Designing a minibinder for ribonucleoside-diphosphate reductase

The target is ribonucleoside-diphosphate reductase from Alphaproteobacteria, possibly a single domain of it.

Target sequence: MPNRRASETFDLEVAGLTYTATISRFDDGRPGEVFITSNKTGSAADTAARDAAIVASIAMQYGAPVDVIRRALCRDSSGRANGPLGVVLDLVAEGGAS

Starting minibinder: SIRLRRVRRRGNVLIAEVRVGDQPTRTAKFLDDGSATLRISDDDGSIRGRLLAIERLSENRYRLKLEVTYRDENGRPRTEIVDRTVTLEQ

Here is the predicted structure of the unmutated complex.
Amino acid sequence: MPNRRASETFDLEVAGLTYTATISRFDDGRPGEVFITSNKTGSAADTAARDAAIVASIAMQYGAPVDVIRRALCRDSSGRANGPLGVVLDLVAEGGAS
Amino acid sequence: SIRLRRVRRRGNVLIAEVRVGDQPTRTAKFLDDGSATLRISDDDGSIRGRLLAIERLSENRYRLKLEVTYRDENGRPRTEIVDRTVTLEQ
């Protein structure tokens, strides 16, 4: 099978920090992996983002729906994601509906 | 020469078709507060779009300000600001 020719890559700004997130999908279109890094390589924020993405990827690969994952993450009073993982999963879930 | 078409809104996400010159049309997604943008990559290079500003003018009309970074026909990096009033497509 050919590799993916294009990916969904997002540039995020969350709480004054910038991140890059990439989503990969299975053949059926379901998200299967997410990768997140901070532009401050090796920082605590970078490590937390990488670890969160790893756990989310494992969960999705074991069948957890994106909607279940993203709604369990931290949000503000208006319902917006507080962290980079929640932001990217919202982009995938809400933007993918069209 | 950047065209922005078929702008739609799904929750907090704006979705648009973006075309740079004669390149294939690509789908871009942005959070409506400008905190996230879609980077579009393919075998021939990448296009990066960032939502700088969004203002609702009426029920279906928005002013959008985008920063689009791409490579021109000579391979040189270019950044353009697209400031458009759009009507949301259903």
């Amino acid at each position: 099978m050919p590799n993916r020719r294009a990916s969904e890559t997002f540039d995020l700004e969350v709480a004054g920090l910038t991140y890059t997130a990439t989503i990969s999908r299975f053949d059926d279109g379901r998200p299967g992996e997410v990768f997140i890094t901070s532009n401050k390589t090796g920082s605590a924020a970078d490590t937390a983002a990488r670890d969160a993405a790893i756990v989310a990827s494992i969960a999705m690969q074991y069948g957890a729906p994106v909607d279940v994952i993203r709604r369990a993450l931290c949000r503000d009073s208006s319902g917006r994601a507080n962290g980079p993982l929640g932001v990217v999963l919202d982009l995938v879930a809400e933007g993918g509906a069209s | 020469s950047i065209r922005l078409r078929r702008v739609r809104r799904r929750g907090n996400v704006l979705i648009a078709e973006v075309r740079v010159g004669d390149q294939p049309t690509r789908t871009a997604k942005f959070l409506d507060d400008g905190s996230a943008t879609l980077r579009i990559s393919d075998d021939d290079g990448s296009i990066r779009g960032r939502l700088l500003a969004i203002e609702r003018l009426s029920e279906n009309r928005y002013r959008l300000k985008l920063e689009v970074t791409y490579r021109d026909e000579n391979g040189r990096p270019r950044t353009e600001i697209v400031d458009r009033t759009v009507t949301l497509e259903q």

All structures and outcomes here are computed predictions, not measurements.

1. Problem: Should the binder swaps N12Y and E59D go into affinity maturation? Solution: Yes; predicted binding improves greatly. In a binder loop, Asn12 hydrogen-bonds to the backbone of target Glu94. Tyr12 instead rests against target Arg80 and Asp90 and hydrogen-bonds to Asp90 and the Ala81 backbone. A ring with a polar tip can do both jobs, so it probably matters more than position 59, which makes no lasting contact. This variant becomes the parent, the design on which further swaps are made.

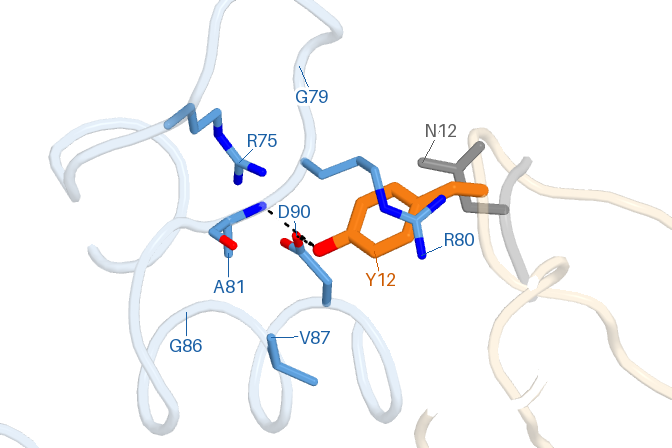
N12Y, with the old side chain gray, the new one orange and target residues, including Arg80, Ala81 and Asp90, blue. In every panel, a dashed line is a polar contact in that particular model; the text follows the consensus of the predictions, so the two can differ.

2. Problem: Would the F30R, R39K variant be preferred over the parent? Solution: No, the parent is predicted to bind far better. Its Phe30 only grazes target Leu91, while Arg39 pairs backbones with target Thr9 and forms a salt bridge to Asp11. The variant cannot be placed reliably. Lysine keeps the charge, but arginine at strand position 30 may disturb the binder's own packing.

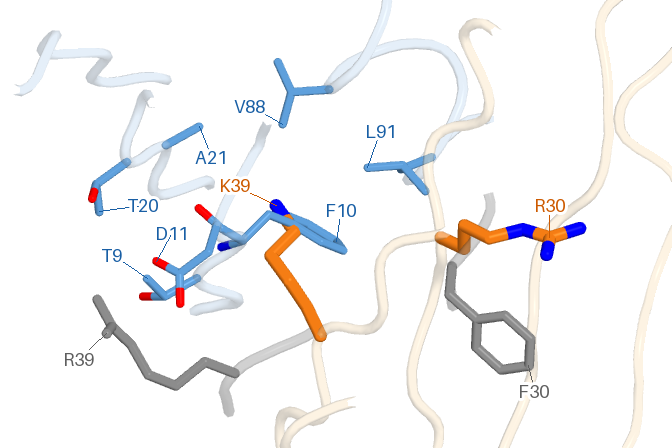
R39K and F30R on the parent's pose, near target Thr9, Asp11 and Leu91.

3. Problem: Do R10H and I81T undermine what the parent does well? Solution: No, they build on it, with a clear predicted gain. Binder Arg10 hydrogen-bonds to the target backbone at Asp90, Leu91 and Ala93; the shorter His10 simply leans on Gly95. Position 81 stays out of contact. The gain may come from elsewhere: binder Ser41 now pairs backbones with target Ser7, extending the strand pairing, and binder Asp42 meets target Ala6. Both swaps are kept.

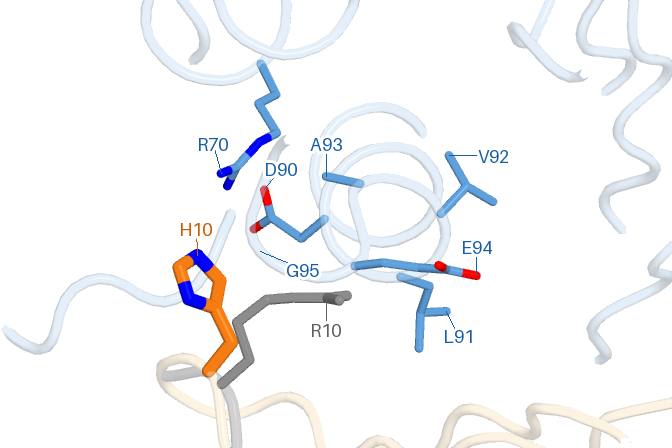
R10H near target Asp90, Leu91, Ala93 and Gly95.

4. Problem: How do Y12A and V13Y affect recognition of the target? Solution: Predicted recognition suffers badly, and no dependable pose emerges. Alanine cannot supply the ring or side-chain hydrogen bonds of binder Tyr12. Tyrosine may also be too bulky where binder Val13 meets Asp90 and Leu91 on the target helix.

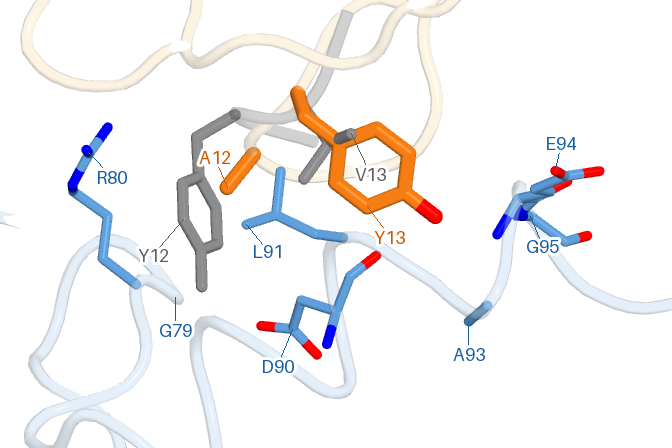
Y12A and V13Y on the parent's pose, near target Arg80, Asp90 and Leu91.

5. Problem: A quick check on D33T, I40V and D43E: gain, loss or wash? Solution: A large predicted loss. Binder loop residue Asp33 forms a salt bridge with target Arg80, which neutral threonine only brushes. Binder positions 40 and 43 make glancing contacts before and after, so the missing charge is a plausible cause, though not an isolated one.

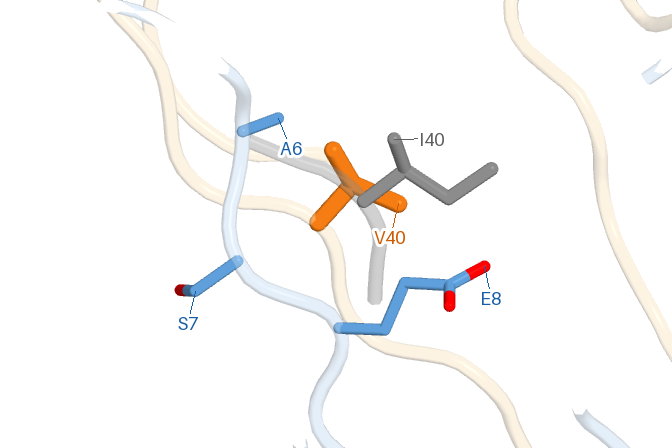
I40V beside target Ala6, Ser7 and Glu8.

6. Problem: Should A36V and R39L go into affinity maturation? Solution: No; predicted binding falls sharply. Binder Val36 reaches target Leu12 better than alanine does, but Leu39 loses the backbone bond and packing that Arg39 has with target Thr9. The pairing of binder Ser41 with target Ser7 also disappears, suggesting that this end of the strand peels away.

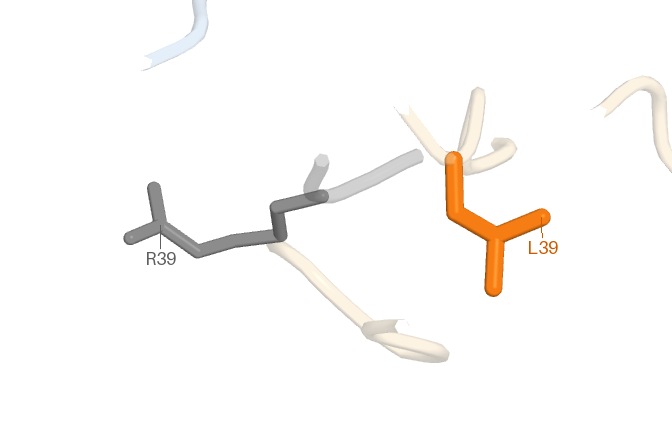
R39L, with the parent laid onto the variant's pose and no target residue close enough to draw.

7. Problem: Would the Y12K, A36I variant be preferred over the parent? Solution: No, the model strongly favors the parent and finds no trustworthy pose for the variant. Lysine replaces the binder's Tyr12 ring with a positive charge that target Arg80 could repel. Isoleucine adds bulk where binder Ala36 skims target Asp11 and Leu12, with an effect that cannot be separated out.

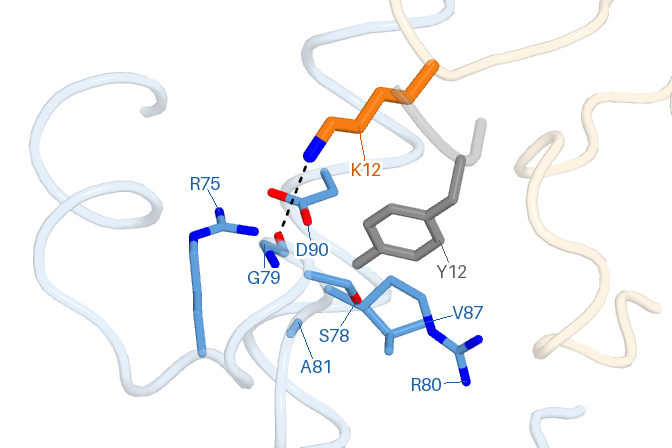
Y12K near target Arg75, Arg80 and Asp90.

8. Problem: Do S35N and R39F undermine what the parent does well? Solution: Yes, severely, in the prediction. Binder Asn35 touches target Glu13 but lacks serine's backbone bond to it. Binder Phe39 leaves target Thr9 for Glu8 and Phe10. The pose shifts, and binder Thr37 unpairs from target Asp11. New hydrophobic contact seems a poor substitute for aligned strands.

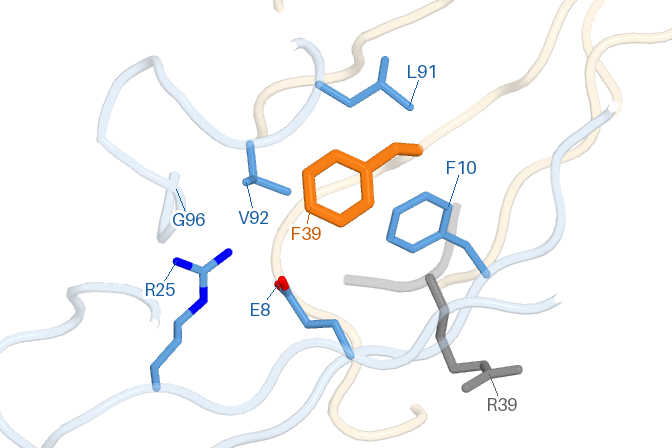
R39F near target Glu8 and Phe10, with the parent laid onto the variant's pose.

9. Problem: How do L31Y and L38I affect recognition? Solution: Modelled recognition is much worse, with no reliable placement. Binder Leu31 sits against target Val87 and Leu91, a greasy patch that may not accommodate tyrosine's larger, polar-tipped ring. Binder Leu38 lies on target Glu8 and Phe10, and isoleucine changes its shape. Either swap could be responsible.

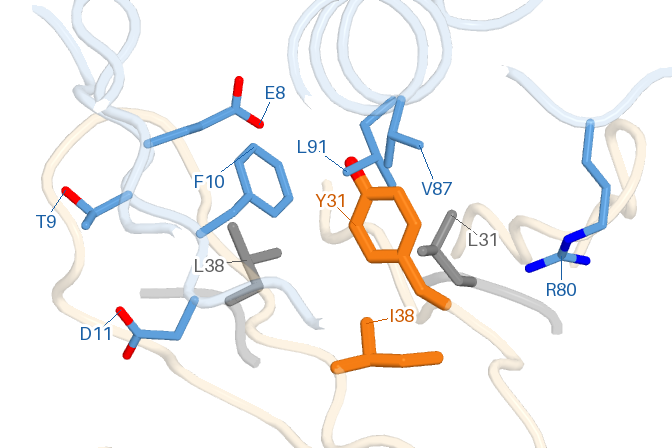
L31Y and L38I on the parent's pose, near target Glu8, Phe10, Val87 and Leu91.

10. Problem: Y12D, S35N and L38M: gain, loss or wash? Solution: A heavy predicted loss, with the binding mode left uncertain. Aspartate removes the binder's Tyr12 ring and could repel target Asp90. The other swaps alter the binder where it meets target Glu13, Glu8 and Phe10, so the blame may be shared.

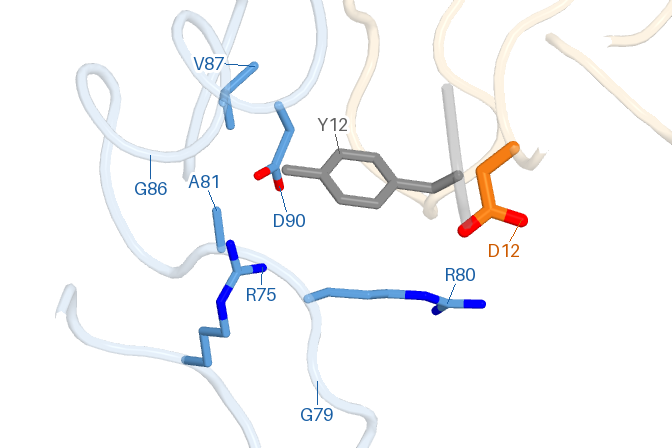
Y12D near target Arg80, Ala81 and Asp90.

11. Problem: Should F30Y and I40V go into affinity maturation? Solution: No; expected binding drops steeply. Binder position 30 skims target Leu91 with either ring. Val40 loses isoleucine's light touch on target Ala6, Ser7 and Glu8, and binder Ser41 and Asp42 let go too. Trimming position 40 may loosen the strand's end, although the added hydroxyl at 30 could also matter.

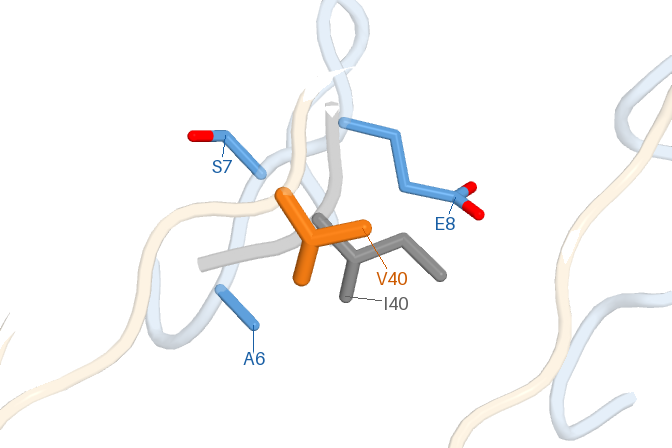
I40V alongside target Ala6, Ser7 and Glu8.

12. Problem: Would the L38V, R39Q variant be preferred over the parent? Solution: No, the parent is predicted to bind better. Binder Val38 keeps contact with target Phe10 but not Glu8. Gln39 retains arginine's backbone bond and packing with target Thr9, perhaps because it too is long and polar. Binder Ser41 and Asp42 again detach, which may account for the setback.

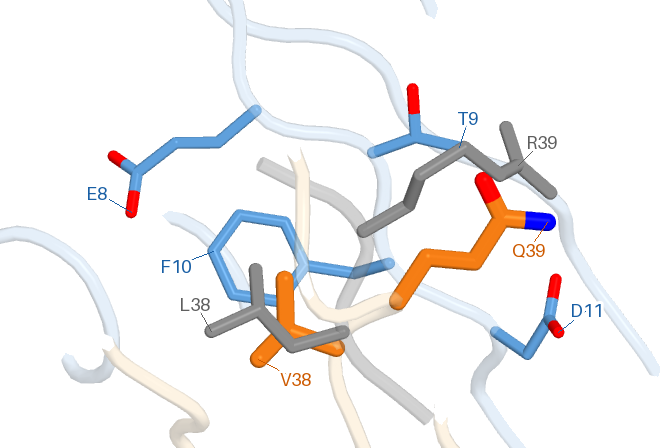
L38V and R39Q opposite target Glu8, Thr9, Phe10 and Asp11.

13. Problem: Do T25P, A36V and L38T undermine what the parent does well? Solution: No, they clearly improve predicted binding. Where binder Ala36 hardly reaches the target, Val36 nestles against Phe10, Leu12 and Leu91, apparently filling a hydrophobic gap between the target's strand and helix. Binder Thr38 keeps target Phe10 while giving up Glu8, and loop position 25 stays out of contact. The success of Val36 here casts further suspicion on R39L in variant 6. All three swaps enter the parent.

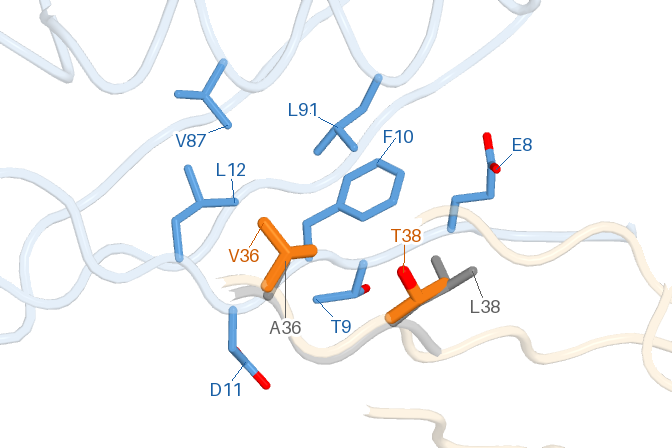
A36V and L38T near target Phe10, Leu12 and Leu91.

14. Problem: How do R6A and G34H affect recognition? Solution: Predicted recognition suffers. Neither binder loop position holds the target before or after, though binder Lys29 loses its salt bridge to target Glu94. The contacts offer no direct explanation; glycine may let its loop turn in a way histidine cannot.

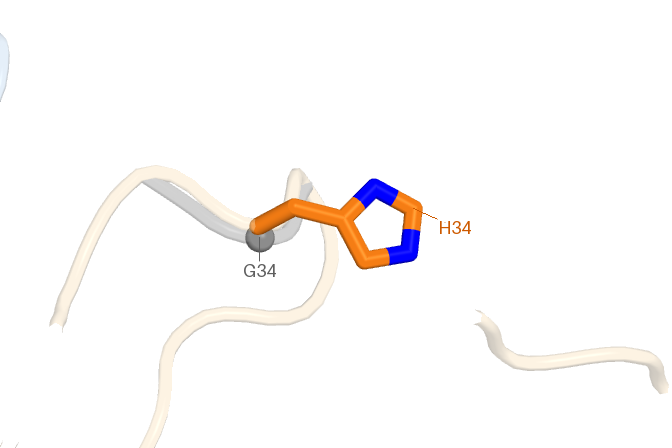
G34H, with no target residue close enough to draw.

15. Problem: R6A and N60D: gain, loss or wash? Solution: A predicted wash, so the parent stays. Both binder loop positions remain out of contact. The bridge from binder Lys29 to target Glu94 disappears again, now without evident cost, which points toward G34H as the trouble in variant 14.

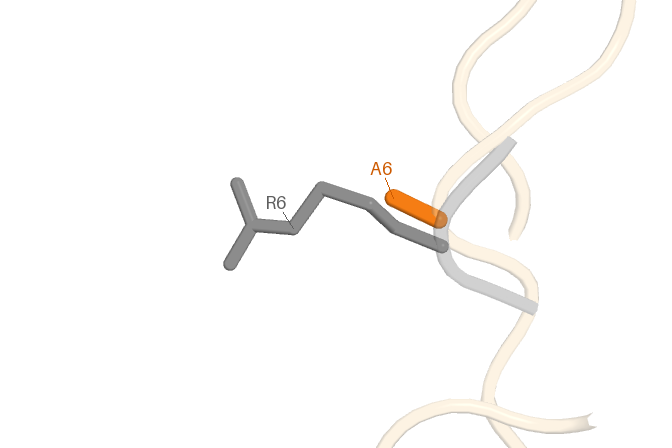
R6A, with no target residue near enough to show.

16. Problem: Should R39L, A53S and P77E go into affinity maturation? Solution: No; predicted binding is far weaker. Binder Leu39 gives up arginine's backbone bond to target Thr9 and salt bridge to Asp11, and binder Leu31 leaves target Val87. Strand positions 53 and 77 make no lasting contact either way. The echo of variant 6 implicates the leucine.

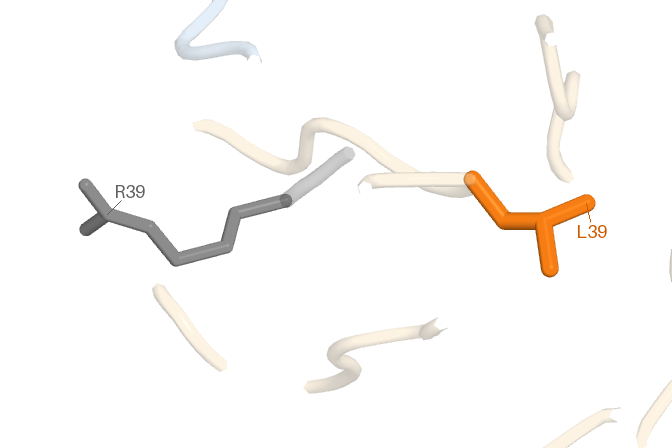
R39L, with the parent laid onto the variant's pose and no target residue within drawing range.

17. Problem: Would the I15L, D33S, D43L variant be preferred over the parent? Solution: No, the parent is far ahead in modelled binding. Binder position 15 moves its contact from target Glu94 to Gly95, and position 43 remains marginal. Binder Ser33 cannot keep aspartate's salt bridge and packing with target Arg80. As in variant 5, losing that charge is the likeliest explanation.

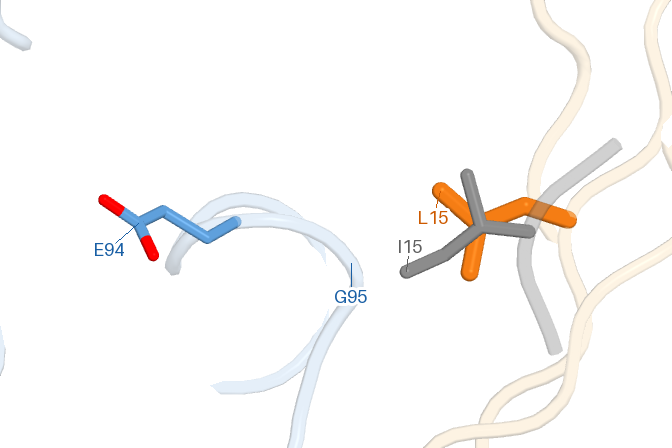
I15L beside target Glu94 and Gly95.

18. Problem: Do G49Y and E55R undermine what the parent does well? Solution: Yes, predicted binding declines. Neither binder strand position holds the target before or after. Binder His10 and Tyr12 gain contacts with the target's tail near Ala97, while binder Lys29 releases target Glu94. These changes do not readily explain the loss.

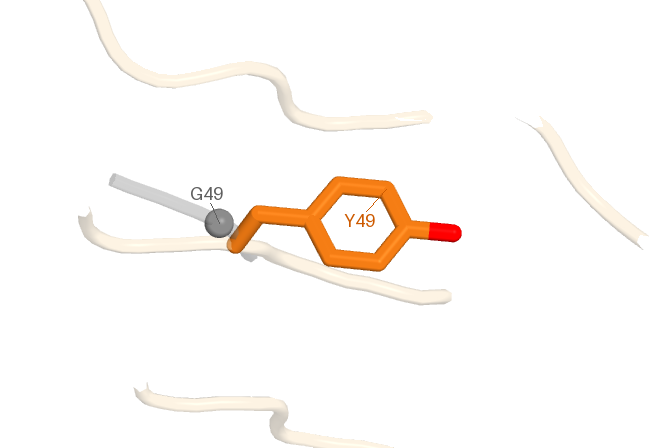
G49Y, with no target residue close enough to draw.

19. Problem: How do V36S, T38L and P77E affect recognition? Solution: Predicted recognition suffers greatly. Small, polar Ser36 keeps target Leu12 but loses valine's contacts with Phe10 and Leu91. Binder Leu38 loses threonine's contact with target Phe10, position 77 stays out of contact, and the pose shifts. Since earlier parents work with Leu38, the serine is the stronger suspect.

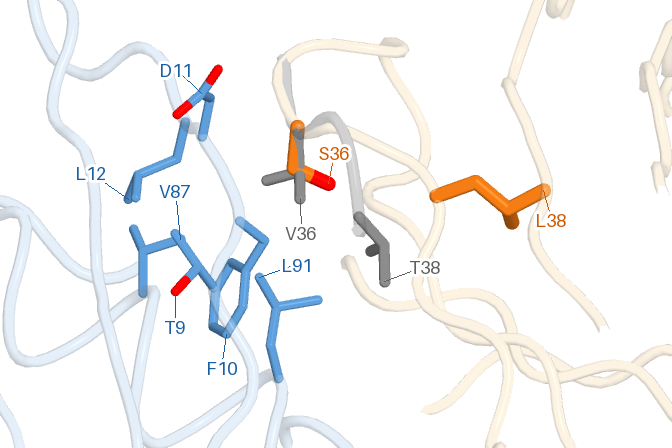
V36S and T38L near target Phe10, Leu12 and Leu91.

Variant 13 is the best design overall, predicted to bind far better than the start, with a confidently modelled interface. It carries R10H, N12Y, T25P, A36V, L38T, E59D and I81T.

Final sequence: SIRLRRVRRHGYVLIAEVRVGDQPPRTAKFLDDGSVTTRISDDDGSIRGRLLAIERLSDNRYRLKLEVTYRDENGRPRTETVDRTVTLEQ

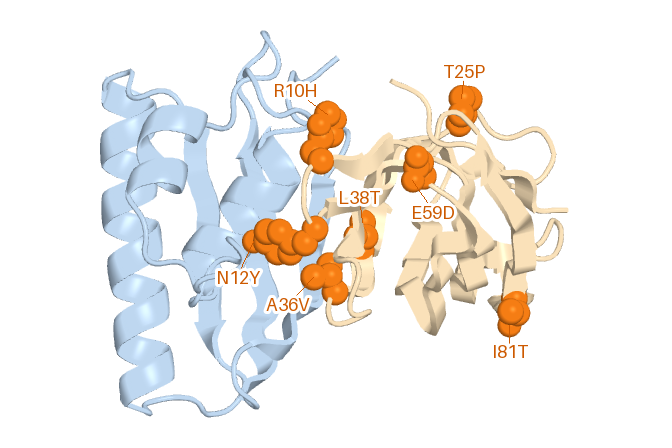
The final complex, with the target pale blue, the binder pale orange and side chains that differ from the start as orange spheres.

The predictions favor a binder whose residues 35, 37, 39 and 41 pair backbones with target Glu13, Asp11, Thr9 and Ser7. Arginine suits binder position 39, where it can also reach target Asp11. The target's hydrophobic patch of Phe10, Leu12, Val87 and Leu91 favors binder Leu31 and Val36, with Thr38 alongside. Around target Arg80, the preferred binder residues are Tyr12, which also hydrogen-bonds to target Asp90, and the acidic Asp32 and Asp33.

Although swaps are never tested singly, the predictions argue against replacing binder Tyr12, neutralizing Asp33, shortening Ile40, altering Phe30 or Gly34, or placing leucine or phenylalanine at 39. Above all, they favor keeping the binder's strand paired with the target's along its full length.